Nanobody design against gluconokinase

The target was gluconokinase, with this sequence: MGVSGCGKSEIGARLAERLGCRHIEGDAYHSRHNIQKMAAGIPLDDADREDWLERLSEELALARKGGAGLVLSCSALKRKYRDLLRQGDPDVVFVHLSGPRSLIEERMRVRPNHFMPVSLLDSQFRDLQPLDASETGVVMDVGLPPDELVKKVLECIDKT

Starting nanobody (both chains are numbered sequentially, without an antibody scheme): QVQLVESGGGLVQAGGSLRLSCAASGNLSNFYIMGWYRQTPGSQRELVATILRDNGDYAGNTNYVDSVKGRFTISGDNAKNTVYLQMSSLKPEDTAVYYCNLLQWVPIGGSFYNYWGQGTQVTVSS

A model of the two together, with the target as the first chain:
Amino acid sequence: MGVSGCGKSEIGARLAERLGCRHIEGDAYHSRHNIQKMAAGIPLDDADREDWLERLSEELALARKGGAGLVLSCSALKRKYRDLLRQGDPDVVFVHLSGPRSLIEERMRVRPNHFMPVSLLDSQFRDLQPLDASETGVVMDVGLPPDELVKKVLECIDKT
Amino acid sequence: QVQLVESGGGLVQAGGSLRLSCAASGNLSNFYIMGWYRQTPGSQRELVATILRDNGDYAGNTNYVDSVKGRFTISGDNAKNTVYLQMSSLKPEDTAVYYCNLLQWVPIGGSFYNYWGQGTQVTVSS
Repeated sequence: MGVSGCGKSEIGARLAERLGCRHIEGDAYHSRHNIQKMAAGIPLDDADREDWLERLSEELALARKGGAGLVLSCSALKRKYRDLLRQGDPDVVFVHLSGPRSLIEERMRVRPNHFMPVSLLDSQFRDLQPLDASETGVVMDVGLPPDELVKKVLECIDKT
Repeated sequence: QVQLVESGGGLVQAGGSLRLSCAASGNLSNFYIMGWYRQTPGSQRELVATILRDNGDYAGNTNYVDSVKGRFTISGDNAKNTVYLQMSSLKPEDTAVYYCNLLQWVPIGGSFYNYWGQGTQVTVSS
């Protein structure tokens, strides 16, 4: 989990490879409506995300039923979004890739032809509700090298 | 990278017609918005029309600025990754440089990528 540009896709793919399971990119499950709204610089609201999160929750439920692991890259910024995902698999572990806004903005800015409306990024940082003490998960510093991040996540998962 | 190649601009008399085309090539996603913008000297680029391409199909939503509704039509050729702007009933105020634009959603990283053509001149004489 985390804001856009925090490395969810890269770290998710590496974790899935190391765990020998599927990787699902949550942003691939957005409706046309959601993508067009974001293209216009209009942040998604809770209603816009409901169907999207339900589809992702169903993928978690299918993986649980099949007895296979799954790594899902999803922003999951609010507690209520994380609660919707837990309806699919109550044993899901959240990995929050956390870092300063300035670092995340710099990483996005150096990408050729990259386009991120400031309003969308502002909305994501405003919506971010950190993992609370009742939630199963870990917080990781995005400033760490990717291989070190993955190693630390795997160590935390193994201790559970 | 994505490349955009525009064609079809030129000089036309008021009331006439032109058809612009824009061919997209390179690393295209399954979901992108193509469109046309226009610019006169000293002004910002103005949106003219957009069309959605979803999973190889241009049957998606179109959008037009009010000043061109009923006169301009945007369409796509699924086989060629090409969009067209059919311009009819042209007016002197339609004189501008017309730019092709592609805005693509890349699910990996959850980001938009924005690409522009070189522009093609449309001149409408009174």

All structures and binding effects described here were computed, and none was measured.

The first design made the change N114G in CDR3, where the binder's Asn114 lay against target Phe115 and hydrogen-bonded through its backbone to target Asn113. Compared with the starting nanobody, N114G was predicted to enhance affinity, and it became the running best. Gly114 kept only the backbone-to-backbone bond. Elsewhere, binder Ile33 met target Ile35 and Ala39, and binder Leu47 met target Ala40, while binder Ser111 lost a hydrogen bond and Tyr113 its packing with target His114. Glycine's flexibility may have let the nanobody settle closer to the target helix that carries Ile35 through Ala40.

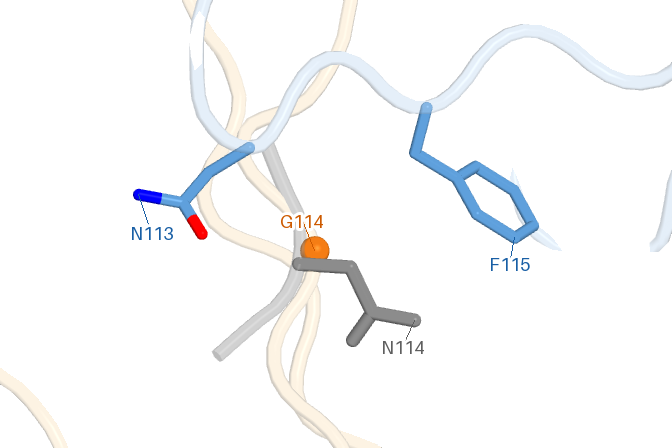
N114G, with the old side chain in gray, the new residue in orange, and target Asn113 and Phe115 in blue. In every panel, a dashed line is a polar contact in that particular model; a bond that most other predictions lack is treated as absent in the text.

The next design combined D54Q in CDR2 with G114P. Binder Asp54 had formed a salt bridge with target Arg32, and Gly114 had bonded to the backbone of target Asn113. Set against the running best, the variant had far inferior predicted binding. It could not be placed reliably on the target. Glutamine lacks the charge for a salt bridge and proline has no backbone NH to donate, so either change could have been responsible.

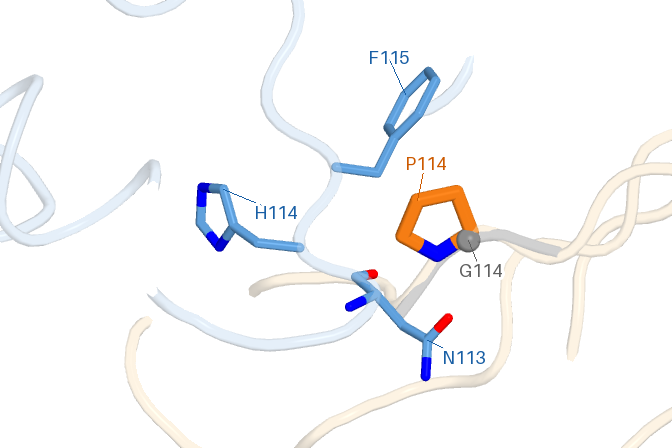
G114P, laid onto the earlier design's pose, beside target Asn113, His114 and Phe115.

P107L replaced a CDR3 proline that rested on target Ala28. Predicted affinity was greatly diminished versus the running best. Leu107 found no consistent partner on the target. A larger hydrophobic side chain may have been poorly suited to this spot near the target's acidic Glu25 and Asp27.

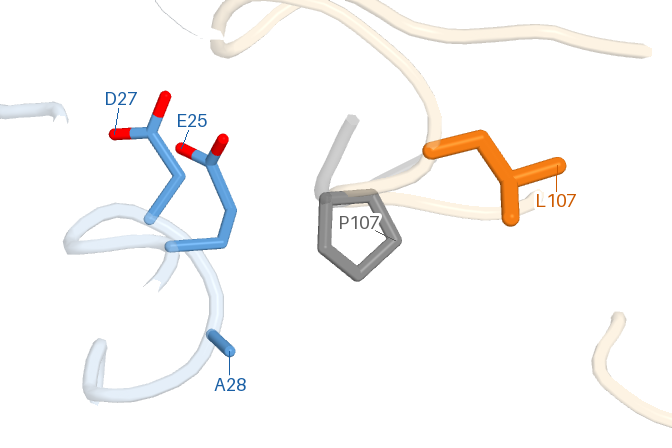
P107L with target Glu25, Asp27 and Ala28.

P107E exchanged the same proline, and its contact with target Ala28, for an acidic residue. Carrying it, the binder was about unchanged in predicted binding, and the running best stayed as it was. Glu107 still lay against Ala28, and binder Ile33 picked up target Gln36. The proline ring therefore seemed dispensable, at least when its replacement maintained the contact.

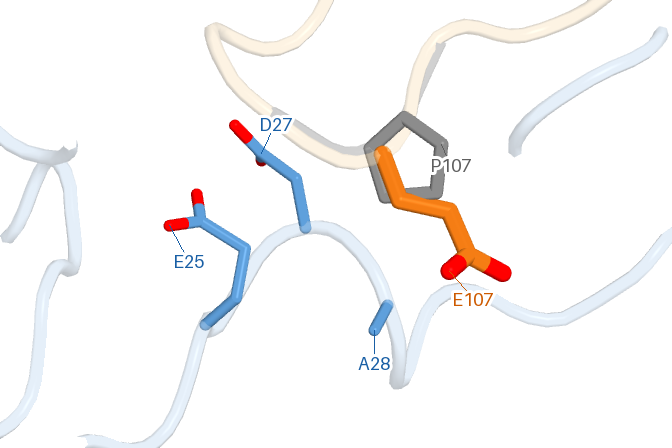
P107E beside target Glu25, Asp27 and Ala28.

L103F put an aromatic ring in CDR3 where the binder's Leu103 fitted against target Ala39 and Phe115. Compared with the running best, it was predicted to reduce affinity sharply. No dependable binding arrangement emerged. The rigid ring may have been too bulky for the space that leucine occupied.

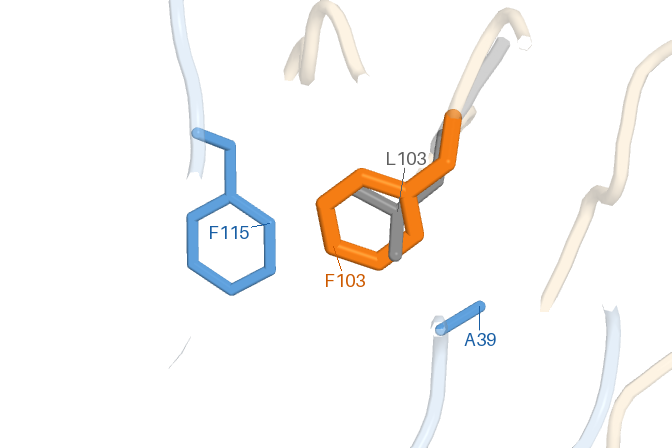
L103F with target Ala39 and Phe115.

W105T altered a CDR3 tryptophan that lay across target Asp27, Ile35 and Met38 and hydrogen-bonded to the Asp27 backbone. Against the running best, its computed binding was far inferior. The nanobody's position on the target became uncertain. Threonine was probably too small to replace an indole, which supplies a broad nonpolar face and a hydrogen-bond donor together.

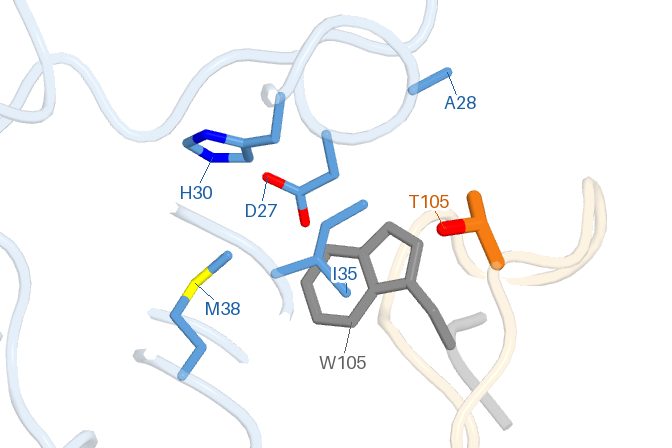
W105T among target Asp27, Ala28, His30, Ile35 and Met38.

L103W returned to the binder leucine touching target Ala39 and Phe115. Modelled affinity fell far below that of the running best. As with phenylalanine, there was no trustworthy structure of the complex, which supported the inference that this position had little room for an aromatic side chain.

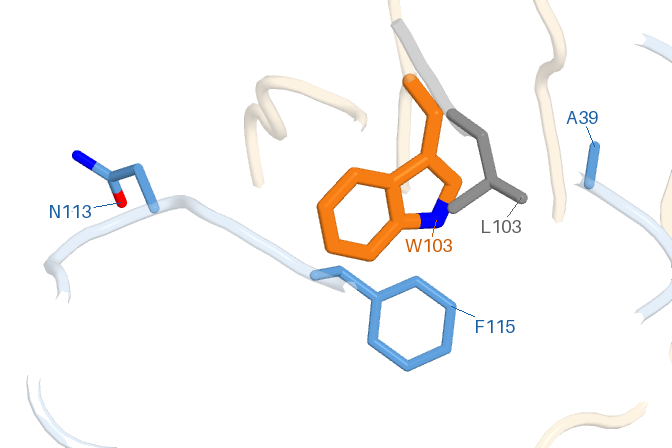
L103W with target Ala39, Asn113 and Phe115.

D54T changed only the binder aspartate that lay along target Arg32 and paired with its charge. With this change, the binder was severely impaired in predicted binding relative to the running best. Its placement could not be settled. Both designs with a neutral residue here had now fared badly, and this single change suggested that the salt bridge was an important anchor.

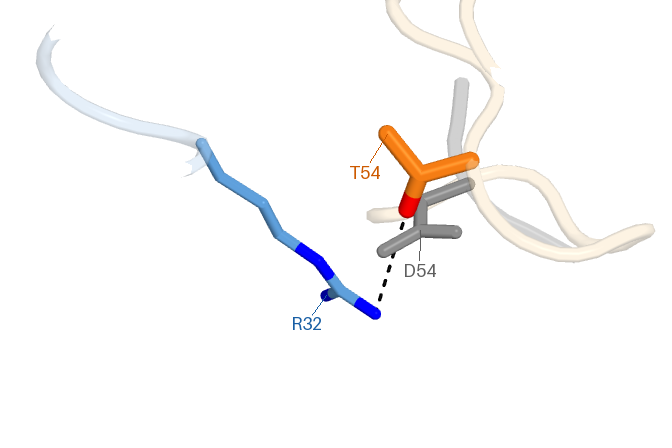
D54T beside target Arg32.

I51V and L52Y were made together in CDR2. Binder Ile51 had only grazed target Gln36, and Leu52 had brushed target Arg32 and Gln36. The pair was predicted to reduce affinity compared with the running best. Tyr52 lay against both Arg32 and Gln36, Val51 made no lasting contact, and binder Ile33 traded target Ala39 for Gln36. The added packing did not explain the decline, and the effects of the two changes could not be separated.

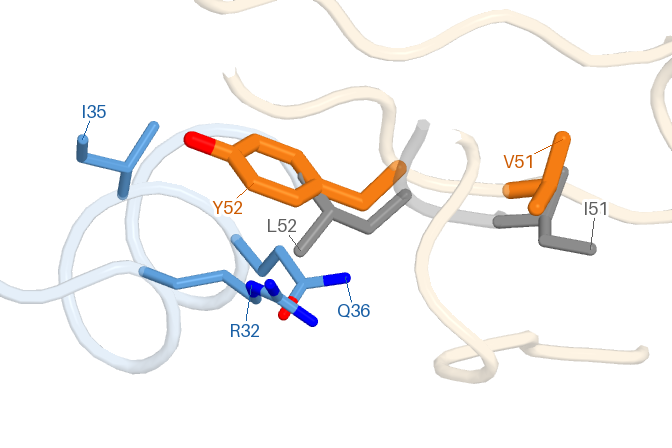
L52Y and I51V with target Arg32, Ile35 and Gln36.

T50V swapped a hydroxyl for a methyl group on a CDR2 residue that made only marginal contact with target Gln36. Set against the running best, the variant was far inferior in predicted binding. It yielded no reliable bound structure. So slight a contact did not account for a loss this large, although the hydroxyl might have helped to hold the nanobody's own structure.

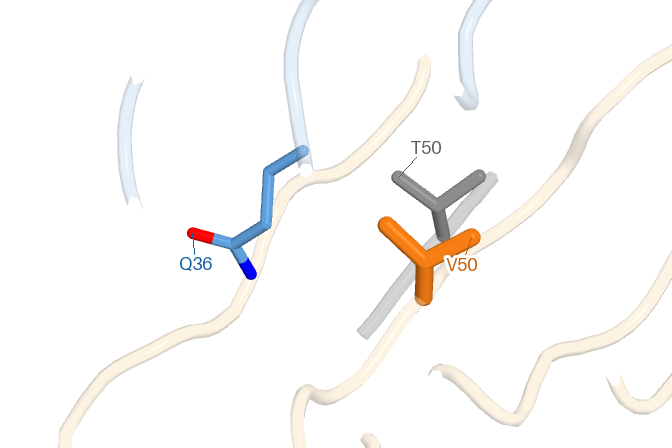
T50V beside target Gln36.

Another design paired L52F with L103S. The binder's Leu52 had lightly touched target Arg32 and Gln36, while its Leu103 had sat against target Ala39 and Phe115. Predicted affinity was roughly retained from the running best, and neither change was carried forward. Phe52 covered Gln36 and Ala39, and Ser103 kept only Phe115. Binder framework residues Asn61 and Asn63 engaged target Gln36 and Ala40, respectively, but binder Phe31 let go of target Arg32 and Ile35, and binder Ile33 also left Ile35. Gains and losses along the helix may have cancelled out, so this did not show that serine would be tolerated alone.

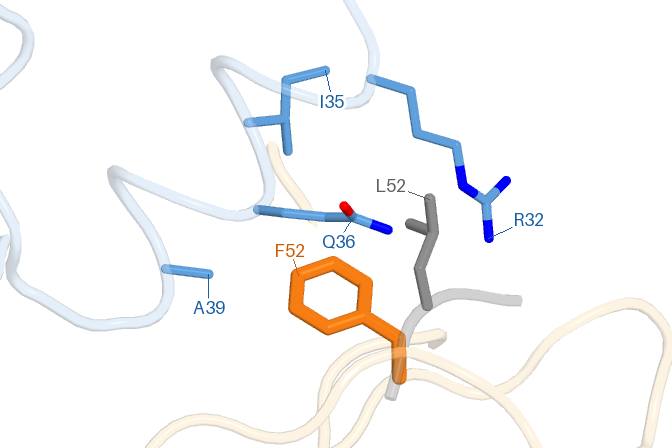
L52F with target Arg32, Ile35, Gln36 and Ala39.

P107R placed a long, positively charged side chain where the binder's proline met target Ala28. Carrying it, the nanobody was heavily impaired in computed binding relative to the running best. No bound position could be assigned with confidence. The nearby target acids apparently offered arginine no useful pairing, and since glutamate had been tolerated, simple charge matching was a poor guide at this position.

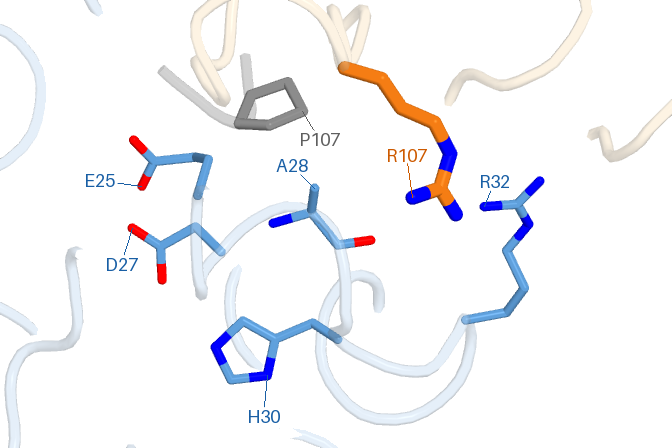
P107R, laid onto the earlier design's pose, with target Glu25, Asp27, Ala28, His30 and Arg32.

L52Y was then combined with F112L. Binder Leu52 had skimmed target Arg32 and Gln36, whereas Phe112 in CDR3 nestled among target Ile35, Met38, Ala39 and Phe115 and shared a backbone hydrogen bond with Phe115. The combination was predicted to reduce affinity greatly compared with the running best. The model gave no convincing complex. The loss exceeded that of the earlier design containing L52Y, hinting that leucine filled the hydrophobic patch poorly, but F112L was never tried alone.

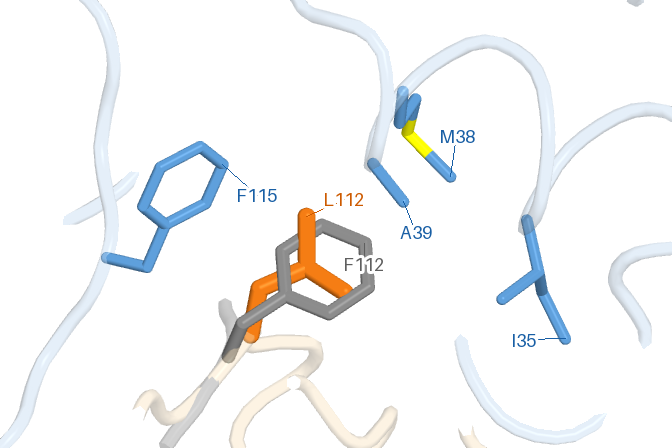
F112L among target Ile35, Met38, Ala39 and Phe115.

I108K replaced a CDR3 isoleucine that scarcely reached target Ser9 and Glu25. Set against the running best, the variant had superior predicted binding, and I108K was carried forward alongside N114G. Lys108 rested against Ser9, and binder Ile33 gained contact with target Gln36. A flexible, charged side chain probably suited this polar area better than isoleucine did. Attraction to Glu25 may have helped, although no salt bridge appeared.

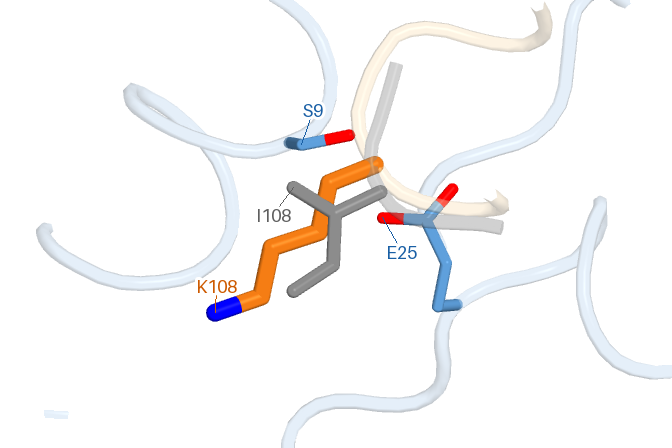
I108K with target Ser9 and Glu25.

L103V shortened the binder side chain that spanned target Ala39 and Phe115. Expected affinity was much diminished versus the new running best. Val103 reached Phe115 but not Ala39. Binder Ile33 also lost Ala39 and binder Tyr113 lost target Asn113, while the backbone of binder Gly110 gained a hydrogen bond to target Asp27. Leaving Ala39 uncovered may have been the cost, since the tolerated design with serine here had Phe52 to cover it.

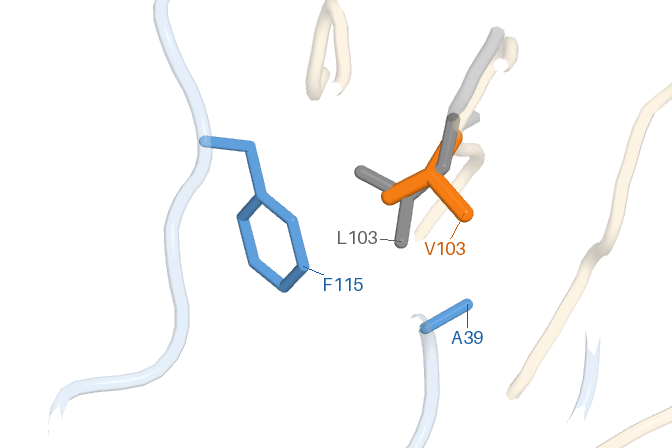
L103V beside target Ala39 and Phe115.

F31Y added a hydroxyl to the CDR1 ring that leaned on target Arg32 and Ile35. With it, the binder was impaired in predicted binding relative to the running best. Tyr31 kept both contacts, and the backbone of binder Gly109 gained a hydrogen bond to target Ser4, so the contacts did not explain the result. One possibility was that the hydroxyl shed water without finding a partner.

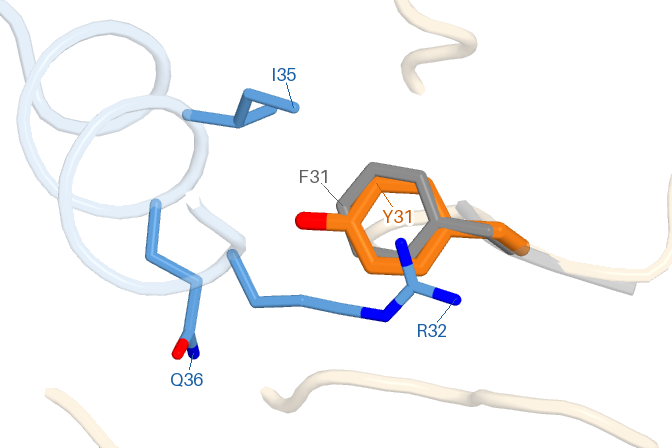
F31Y with target Arg32, Ile35 and Gln36.

T50L in CDR2 was paired with Y113D in CDR3. In the running best, Thr50 had no persistent contact with the target, and Tyr113 lay against target Asn113. The pair was predicted to enhance affinity over that design, and both changes were kept. Leu50 packed against target Ala39 and Ala40, and Asp113 formed a salt bridge with target Arg111. Binder Val106 also met Arg111, binder Asn63 and Gly109 hydrogen-bonded to target Gln36 and Ser4, respectively, and binder Ile33 lost Gln36. Leucine may have reached a nonpolar surface that the shorter valine could not, while aspartate supplied a complementary charge, but neither change could be credited separately.

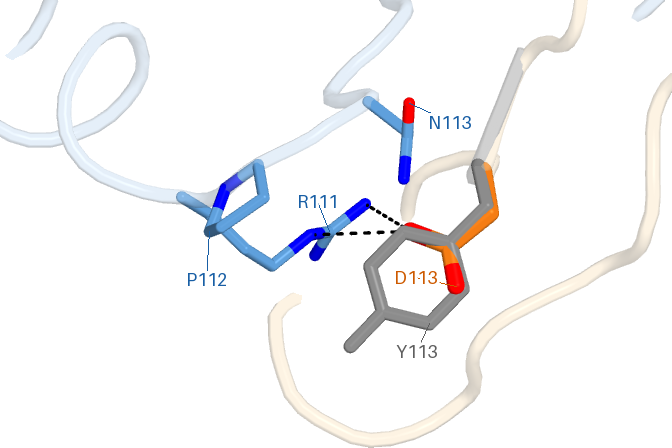
Y113D with target Arg111, Pro112 and Asn113.

The best design overall carried T50L, I108K, Y113D and N114G. It was predicted to bind far better than the starting nanobody, and its interface was modelled with confidence.

Its sequence was: QVQLVESGGGLVQAGGSLRLSCAASGNLSNFYIMGWYRQTPGSQRELVALILRDNGDYAGNTNYVDSVKGRFTISGDNAKNTVYLQMSSLKPEDTAVYYCNLLQWVPKGGSFDGYWGQGTQVTVSS

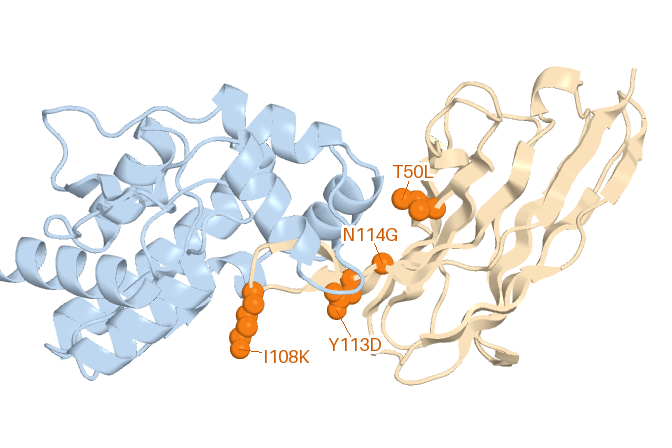
The whole final complex, with the target in pale blue, the binder in pale orange and the side chains that differ from the start as orange spheres.

Taken together, the predictions favored a binder that covered the target's nonpolar patch of Ile35, Met38, Ala39, Ala40 and Phe115 with well-fitted side chains. On the binder, that meant tryptophan at 105, leucine at 103 and, on evidence from paired changes only, phenylalanine at 112 and leucine at 50, supported by Phe31 and Ile33. Around this core, they favored aspartates at binder positions 54 and 113 facing target Arg32 and Arg111, the latter also tested only in a pair. Lysine was preferred at 108, beside target Ser9, and glycine at 114, where the backbone bond to target Asn113 needed no side chain. Binder position 107 accepted proline or glutamate.

The changes to avoid in the binder, by the same predictions, were removing the charge at 54, shrinking Trp105, placing an aromatic residue or valine at 103, and using leucine or arginine at 107, valine at 50 or tyrosine at 31. Proline at 114, leucine at 112, valine at 51 and tyrosine at 52 appeared only in unfavorable pairs, so the case against each was less certain.